Researcher: The target is a bacterial aldehyde-activating protein: MAEVIKLRVKCHACSYMIEGSAKYGAGHYVPEGVDFEFVAIGKIETPKGRRVKAEISANCPNCGVRNKWTI

The starting antibody Fv is: VH: EVQLVESGGGVVQPGGSLRLSCVASGFTSSFSLMNWVRQAPGKGLEWVAFVQDDRNYKYYAESVRGRFTISRDDSKNTVFLQMDSLRPEDTAIYYCAKIEFNPDLSEEDGRKEHWGQGTLVTVSS VL: QSALTQPASVSGSPGQSITISCTGTTSDVERLLGVSWYQQHPGKAPKAIIFDVSKRRSGISNRFSGSKFGNTASLTISGLQAEDEADYYCAASARGIFLLFGGGTKVTVL

Co-folded model of the target and the binder:
């Protein structure tokens, strides 16, 4: 059973708000809507348990700059 | 401290070509854009192109698309602007500008912007 | 023609406050996303002073402030000093243009 994670990140270059979601389960993120890439970088404790900590990246739909964030 | 030095400007006839170089020195963050911005004599600033240090993503202003090519040589910390089919309206000082983003810091501390002193390109008939 | 409209010139006396406007005139720029401001002294490269509307770069005097209302961004210089005499450019992101610059404003200190 996958958990739906909402992703709301700001483009570092132009401040456009990029919104999307991903399904998380079995240590994997599967993007929905926006084509985020995920790279595992560790583990993090959350209220719902231990989760894979990821660096995510996406191209800003407004300015085209490819951004990175940690979730 | 980052320093940027442009070179390769000069005088060229319409239809000619020039290749500009921008050499970066000093410490840099891992997420940045290298930009070319130009300024015609007595005129305002015009963004030309950028290339990202990650995956070589490139973007061009419509006025130069198809004529200019931006590229990088990471081994030499150098960004290039190949300018072909030059026109008199391309006459300008060309600045190299680096915009850095460090997402581990606050926006005020993590965003840095560096400009070179520019190199003059004159396209005259 | 730039889709970001700035006044051609603004002047003030030492110690006064002045405001430079930057208005987005097309649908591509009217949101003024990520507005930044640049200062350029004669013969020098531009220098970024404000980004993301109101965020001051490190080392920039608090006499410089930015704001936005509707489709107009503003740069205010308080306590005007002789060294503030320069050209000032706003910039914003538009579709297909990472940094769309305004036409520039010459600030004269009287």
């Amino acid at each position: 059973m996958a958990e739906v994670i909402k992703l709301r990140v700001k483009c570092h270059a132009c401040s456009y708000m990029i919104e999307g979601s991903a399904k998380y389960g079995a240590g994997h993120y599967v993007p929905e809507g926006v084509d985020f890439e995920f790279v595992a970088i560790g583990k993090i404790e959350t209220p719902k348990g231990r989760r894979v900590k990821a660096e995510i990246s996406a191209n800003c739909p407004n300015c085209g700059v490819r951004n990175k964030w940690t979730i | 401290e980052v320093q940027l030095v442009e070179s390769g400007g000069g005088v060229v006839q319409p239809g000619g070509s020039l290749r500009l170089s921008c050499v970066a020195s000093g410490f840099t963050s891992s997420f940045s854009l290298m930009n070319w911005v130009r300024q015609a004599p007595g005129k305002g600033l015009e963004w030309v192109a950028f290339v990202q240090d990650d995956r070589n993503y490139k973007y061009y202003a419509e006025s130069v698309r198809g004529r200019f090519t931006i590229s990088r040589d990471d081994s030499k910390n150098t960004v290039f602007l190949q300018m072909d089919s030059l026109r008199p309206e391309d006459t300008a000082i060309y600045y190299c500008a680096k915009i850095e983003f460090n997402p581990d810091l606050s926006e005020e501390d993590g965003r840095k912007e560096h400009w070179g002193q520019g190199t003059l390109v004159t396209v005259s008939s | 023609q730039s889709a970001l409209t700035q006044p051609a010139s603004v002047s003030g006396s030492p110690g006064q406050s002045i405001t430079i406007s930057c208005t987005g005139t097309t649908s591509d720029v009217e949101r003024l996303l990520g507005v930044s401001w640049y200062q350029q002294h004669p013969g020098k490269a531009p220098k970024a002073i404000i980004f993301d509307v109101s965020k001051r770069r490190s080392g920039i005097s608090n006499r410089f402030s930015g704001s936005k209302f509707g489709n107009t961004a503003s740069l205010t210089i308080s306590g005007l000093q002789a060294e503030d005499e320069a050209d000032y450019y706003c910039a914003a992101s538009a579709r297909g243009i990472f940094l769309l610059f305004g036409g520039g404003t010459k600030v004269t200190v009287l």

How does it sit?

Modeller: All structures and outcomes here are predictions, untested by experiment. Numbering runs sequentially along each chain. Heavy-chain L33 and F50 and light-chain F98 pack against target V65, while heavy-chain Q52 hydrogen-bonds to the target R66 backbone. Heavy-chain F101 and R111 meet the target's H12 and A13 loop, and light-chain D52 pairs with target K10. This design is our first template.

Researcher: Would heavy-chain R55->Y with light-chain L33->A be preferred over it?

Modeller: No, neither is predicted to bind better, so the template stays. Tyrosine gives up a salt bridge to target E37, but replaces a like-charge encounter with target R66 by packing. Alanine loses contact with target Y16. These effects may cancel.

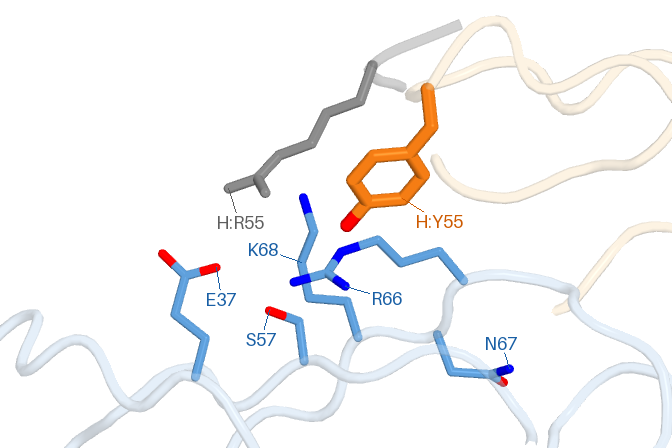
Heavy-chain R55->Y near target E37 and R66, with the old side chain gray, the new one orange and target residues blue. Dashes in these pictures mark polar contacts in a single prediction; some don't hold up in repeat predictions, and the text doesn't count them.

Researcher: Could heavy-chain F50->L and Q52->E cost some grip?

Modeller: Yes, the predicted grip loosens. In the template, F50 covers target V65 and Q52 bonds to the target R66 backbone. The variant has no reliable placement, so I cannot say which substitution matters.

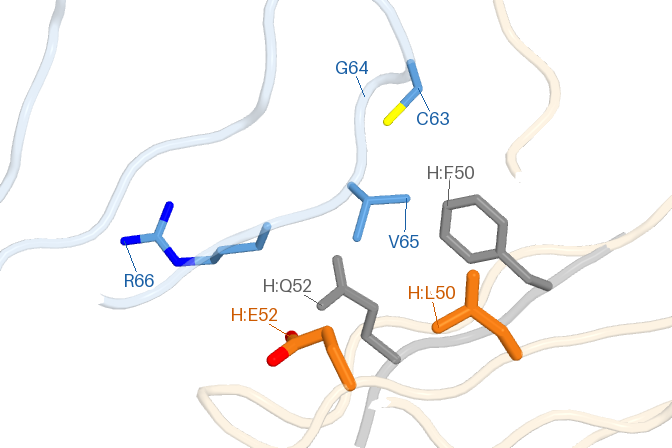
Heavy-chain F50->L and Q52->E near target V65 and R66.

Researcher: Do heavy-chain F50->I and Y57->R improve complementarity?

Modeller: No, modelled binding worsens, and the position of the Fv is again uncertain. The original rings lie against target V65 and R66. Isoleucine offers less surface, and arginine might repel target R66.

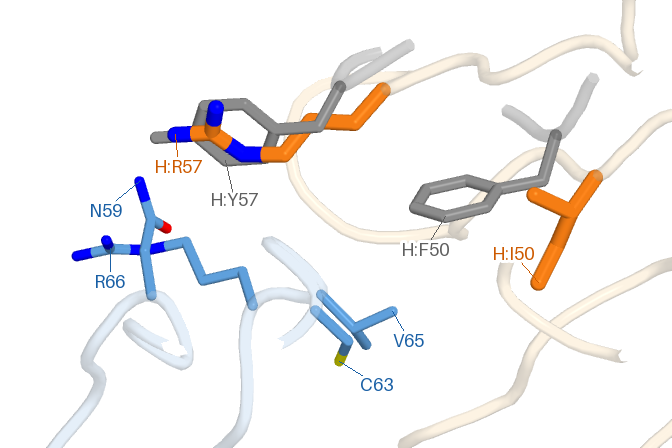
Heavy-chain F50->I and Y57->R near target V65 and R66.

Researcher: Does binding improve with heavy-chain G110->E and light-chain L33->M?

Modeller: Yes, predicted binding improves, and this becomes the template. Methionine packs against target Y16 as leucine does, and heavy-chain 110 makes no lasting contact either way. The gains lie elsewhere: heavy-chain P103 and L105 form backbone hydrogen bonds with target T70, and heavy-chain F31 reaches target K68. Perhaps CDR-H3 settles differently along that strand, though neither substitution can take sole credit.

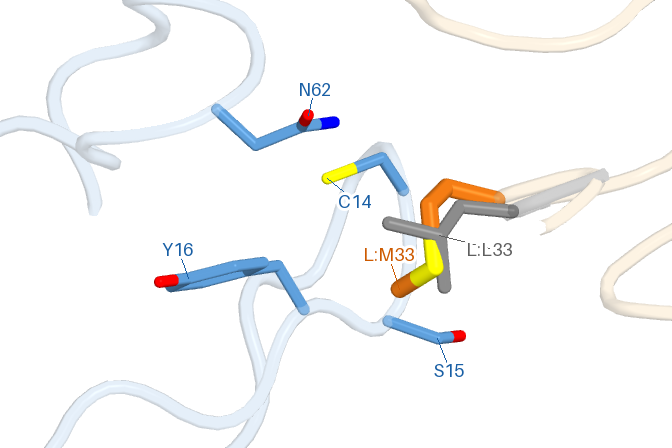
Light-chain L33->M near target S15 and Y16.

Researcher: What is your estimate for heavy-chain N102->D, D104->N and L105->F?

Modeller: They greatly weaken computed binding. Positions 102 and 104 lose their faint contacts. L105 rests on target W69 and I71, whereas phenylalanine only grazes target H12. Both backbone bonds to target T70 disappear, suggesting that the loop leaves the strand.

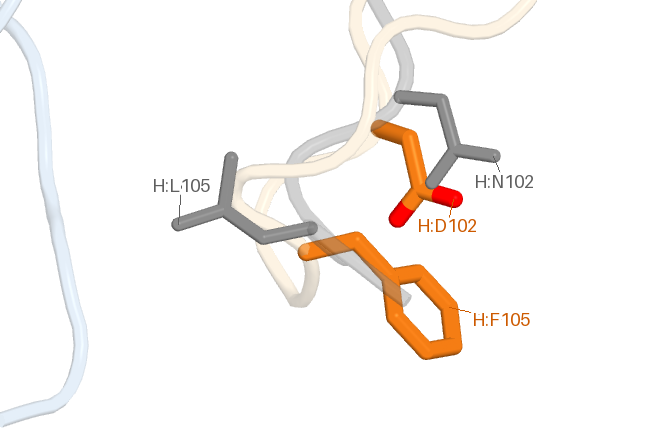
Heavy-chain L105->F and N102->D, with the old binder laid onto the new pose and no target residue close enough to draw.

Researcher: Would a variant with heavy-chain F101->W and R111->L plus light-chain F98->G be preferred?

Modeller: No, the template is predicted to bind far better. All three original residues meet target A13, the phenylalanines by packing and the arginine through a bond to its backbone. Changing them together plausibly dismantles that loop's seat, and no convincing pose emerges.

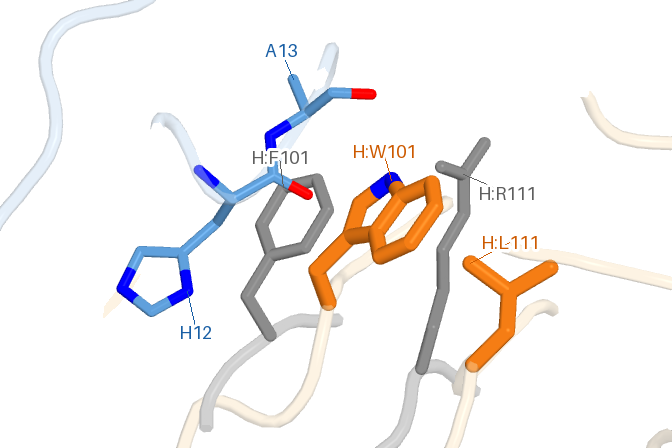
Heavy-chain F101->W and R111->L near target H12 and A13, with the variant laid onto the template's pose.

Researcher: Could heavy-chain L33->I and L105->F loosen the hold?

Modeller: Yes, the modelled hold loosens. Isoleucine still packs against target V65. Phenylalanine keeps the backbone bond to target T70 but trades target W69 for V9, and heavy-chain P103 slips off target K68. These modest shifts do not clearly explain the decline.

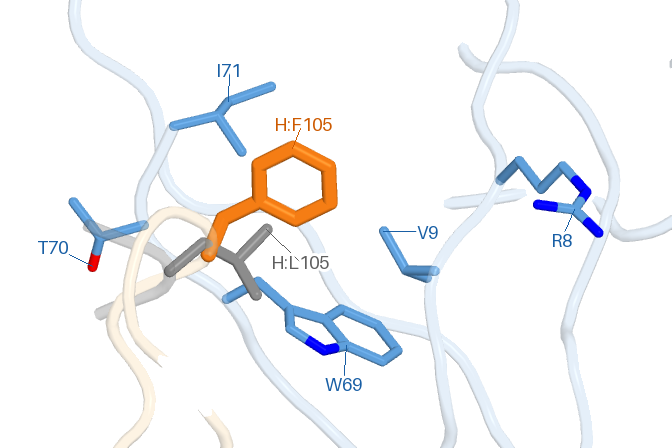
Heavy-chain L105->F near target V9, W69, T70 and I71.

Researcher: Do heavy-chain Q52->L, L105->G and R111->S make a better fit?

Modeller: No, predicted binding worsens sharply, with no dependable pose. Leucine cannot reproduce glutamine's bond to target R66, glycine has no side chain to cover target W69 and I71, and serine is probably too short to reach target A13.

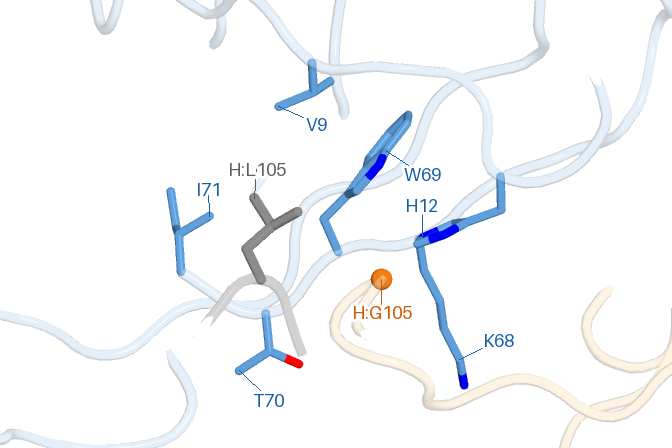
Heavy-chain L105->G near target W69, T70 and I71, with the variant laid onto the template's pose.

Researcher: Is binding improved by heavy-chain Y59->F and P103->R with light-chain M33->F?

Modeller: No, it is expected to decline steeply. Heavy-chain 59 loses target G64, although light-chain 33 keeps target Y16 and adds C14. Proline packs against target K68 and W69 and bonds to the T70 backbone, while arginine merely brushes them. Proline's rigidity may help hold the loop there.

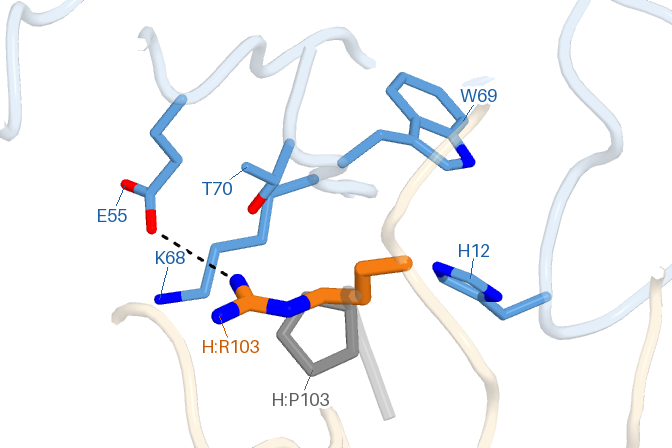
Heavy-chain P103->R near target K68, W69 and T70.

Researcher: Would you estimate that heavy-chain F31->Y with light-chain R95->P strengthens, weakens or preserves binding?

Modeller: Weakens, by this prediction. Tyrosine turns packing against target R66 and K68 into hydrogen bonds to their backbone. However, proline, which lacks an amide hydrogen, loses light-chain 95's backbone bond to target N62, and both bonds to target T70 go. The new bonds apparently do not compensate.

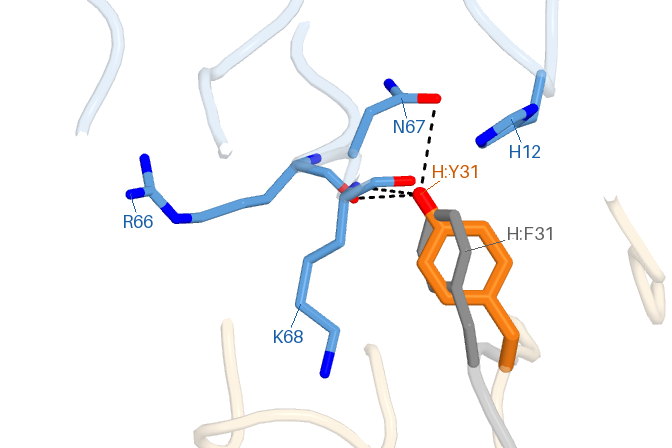
Heavy-chain F31->Y near target H12, R66, N67 and K68.

Researcher: Would heavy-chain R55->T, D104->N and L105->F be favored over the template?

Modeller: Yes, this variant is predicted to bind better and becomes the template. Threonine packs against target R66, shedding both the like-charge encounter and the salt bridge to target E37. Heavy-chain Y57 gains packing on target C63 and G64 and a bond to the C63 backbone. Position 104 still grazes target T70, while phenylalanine keeps only target W69, and light-chain bonds to target C14 and S15 vanish. D104->N and L105->F fare badly alongside N102->D, so their value seems to depend on context.

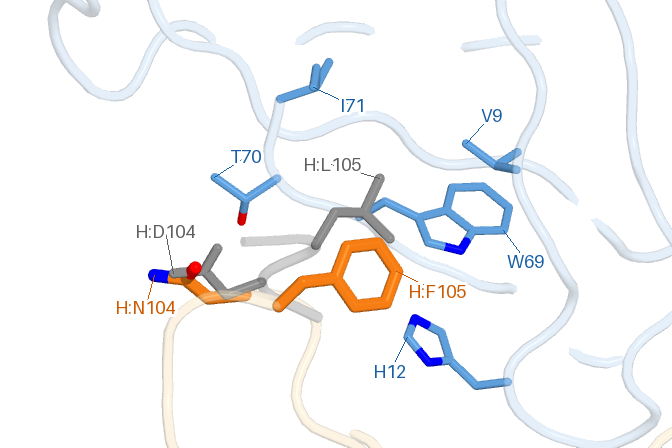
Heavy-chain L105->F and D104->N near target W69, T70 and I71.

Researcher: Could heavy-chain L33->I with light-chain I97->V cost some grip?

Modeller: Yes, the computed grip loosens greatly. Isoleucine retains target V65, valine loses a faint touch on target N62, and heavy-chain Y57 leaves target C63. Both variants with heavy-chain L33->I decline, hinting that branching near the backbone fits poorly here.

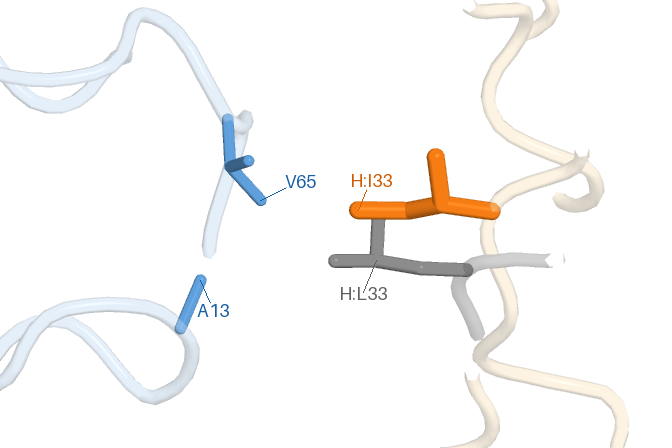
Heavy-chain L33->I near target A13 and V65.

Researcher: Is complementarity improved by heavy-chain N102->P and N104->D with light-chain M33->N?

Modeller: No, modelled binding is much worse, and the variant finds no trustworthy placement. The two asparagines only skim target H12 and T70, but proline could distort their loop. Methionine's packing against target S15 and Y16 passes to a shorter, polar side chain. The causes cannot be separated.

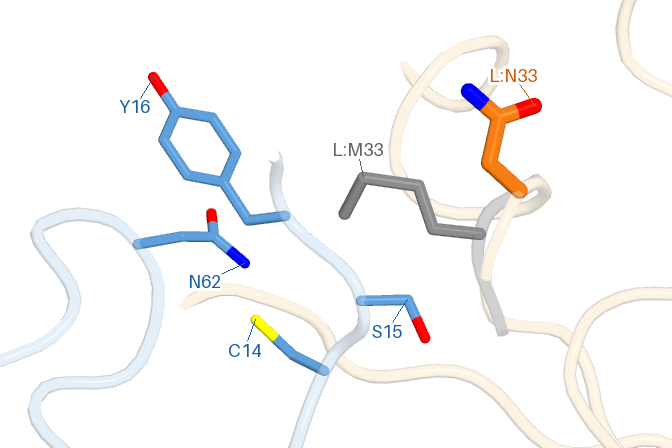
Light-chain M33->N near target S15 and Y16.

Researcher: Compared with the template, do heavy-chain F50->L and F105->Y with light-chain S93->Y improve binding?

Modeller: No, predicted binding falls substantially, and the pose moves. Leucine loses target V65. Heavy-chain Y105 leaves target W69 to pack against V9 and bond to the R8 backbone. Light-chain Y93 adds target A13 to serine's C14 contact, possibly crowding that loop, while heavy-chain Y57 loses target C63 and G64.

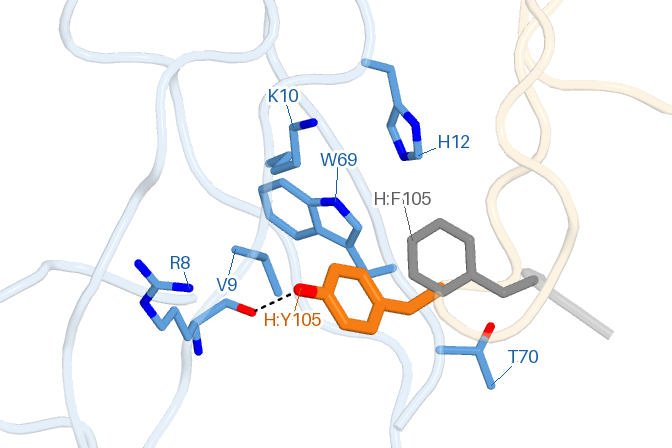
Heavy-chain F105->Y near target R8, V9 and W69.

Researcher: What do you estimate for heavy-chain Q52->R and P103->N with light-chain S93->D?

Modeller: Much weaker binding is predicted, without a credible pose. Arginine replaces the glutamine bonded to target R66 and could repel that residue. Asparagine removes the proline ring from target K68 and W69, and aspartate puts a charge where serine fits against target C14.

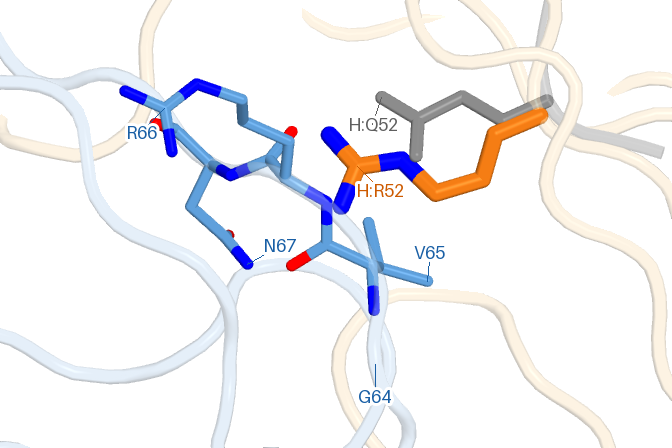
Heavy-chain Q52->R near target V65 and R66, with the variant laid onto the template's pose.

Researcher: Which design comes out best?

Modeller: The one carrying heavy-chain R55->T, D104->N, L105->F and G110->E with light-chain L33->M. It is predicted to bind far better than the start, with moderate confidence in its interface.

Its sequence is: VH: EVQLVESGGGVVQPGGSLRLSCVASGFTSSFSLMNWVRQAPGKGLEWVAFVQDDTNYKYYAESVRGRFTISRDDSKNTVFLQMDSLRPEDTAIYYCAKIEFNPNFSEEDERKEHWGQGTLVTVSS VL: QSALTQPASVSGSPGQSITISCTGTTSDVERLMGVSWYQQHPGKAPKAIIFDVSKRRSGISNRFSGSKFGNTASLTISGLQAEDEADYYCAASARGIFLLFGGGTKVTVL

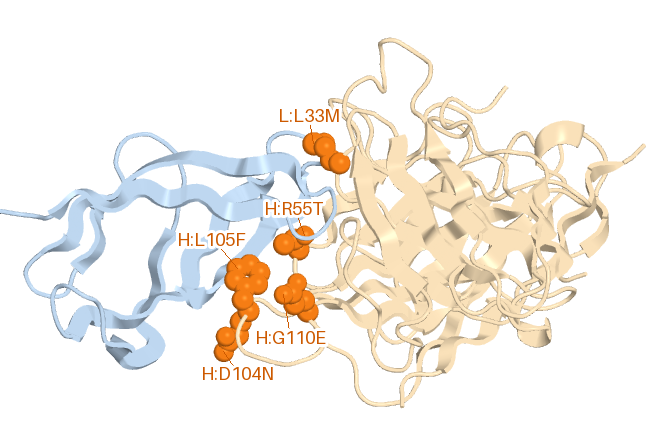
The final complex, with the target pale blue, the binder pale orange and side chains that differ from the start as orange spheres.

Researcher: What does this target want from a binder?

Modeller: The predictions favor hydrophobic cover on target V65 from heavy-chain L33, F50 and Y57, and on target A13 from heavy-chain F101 and light-chain F98. Around target R66, they favor heavy-chain Q52 bonding to the backbone and a neutral threonine at heavy-chain 55. Along target K68 to T70, they favor heavy-chain P103 flanked by the hydrophobic F31 and F105. The light chain supplies M33 against target Y16, a small S93 beside target C14, an acidic D52 for target K10, and backbone bonds to target N62.

They disfavor aliphatic replacements for heavy-chain F50, isoleucine at heavy-chain 33, new positive charge near target R66, and replacing heavy-chain Q52, N102, P103 or R111. Every variant combines substitutions, so these preferences remain inferences.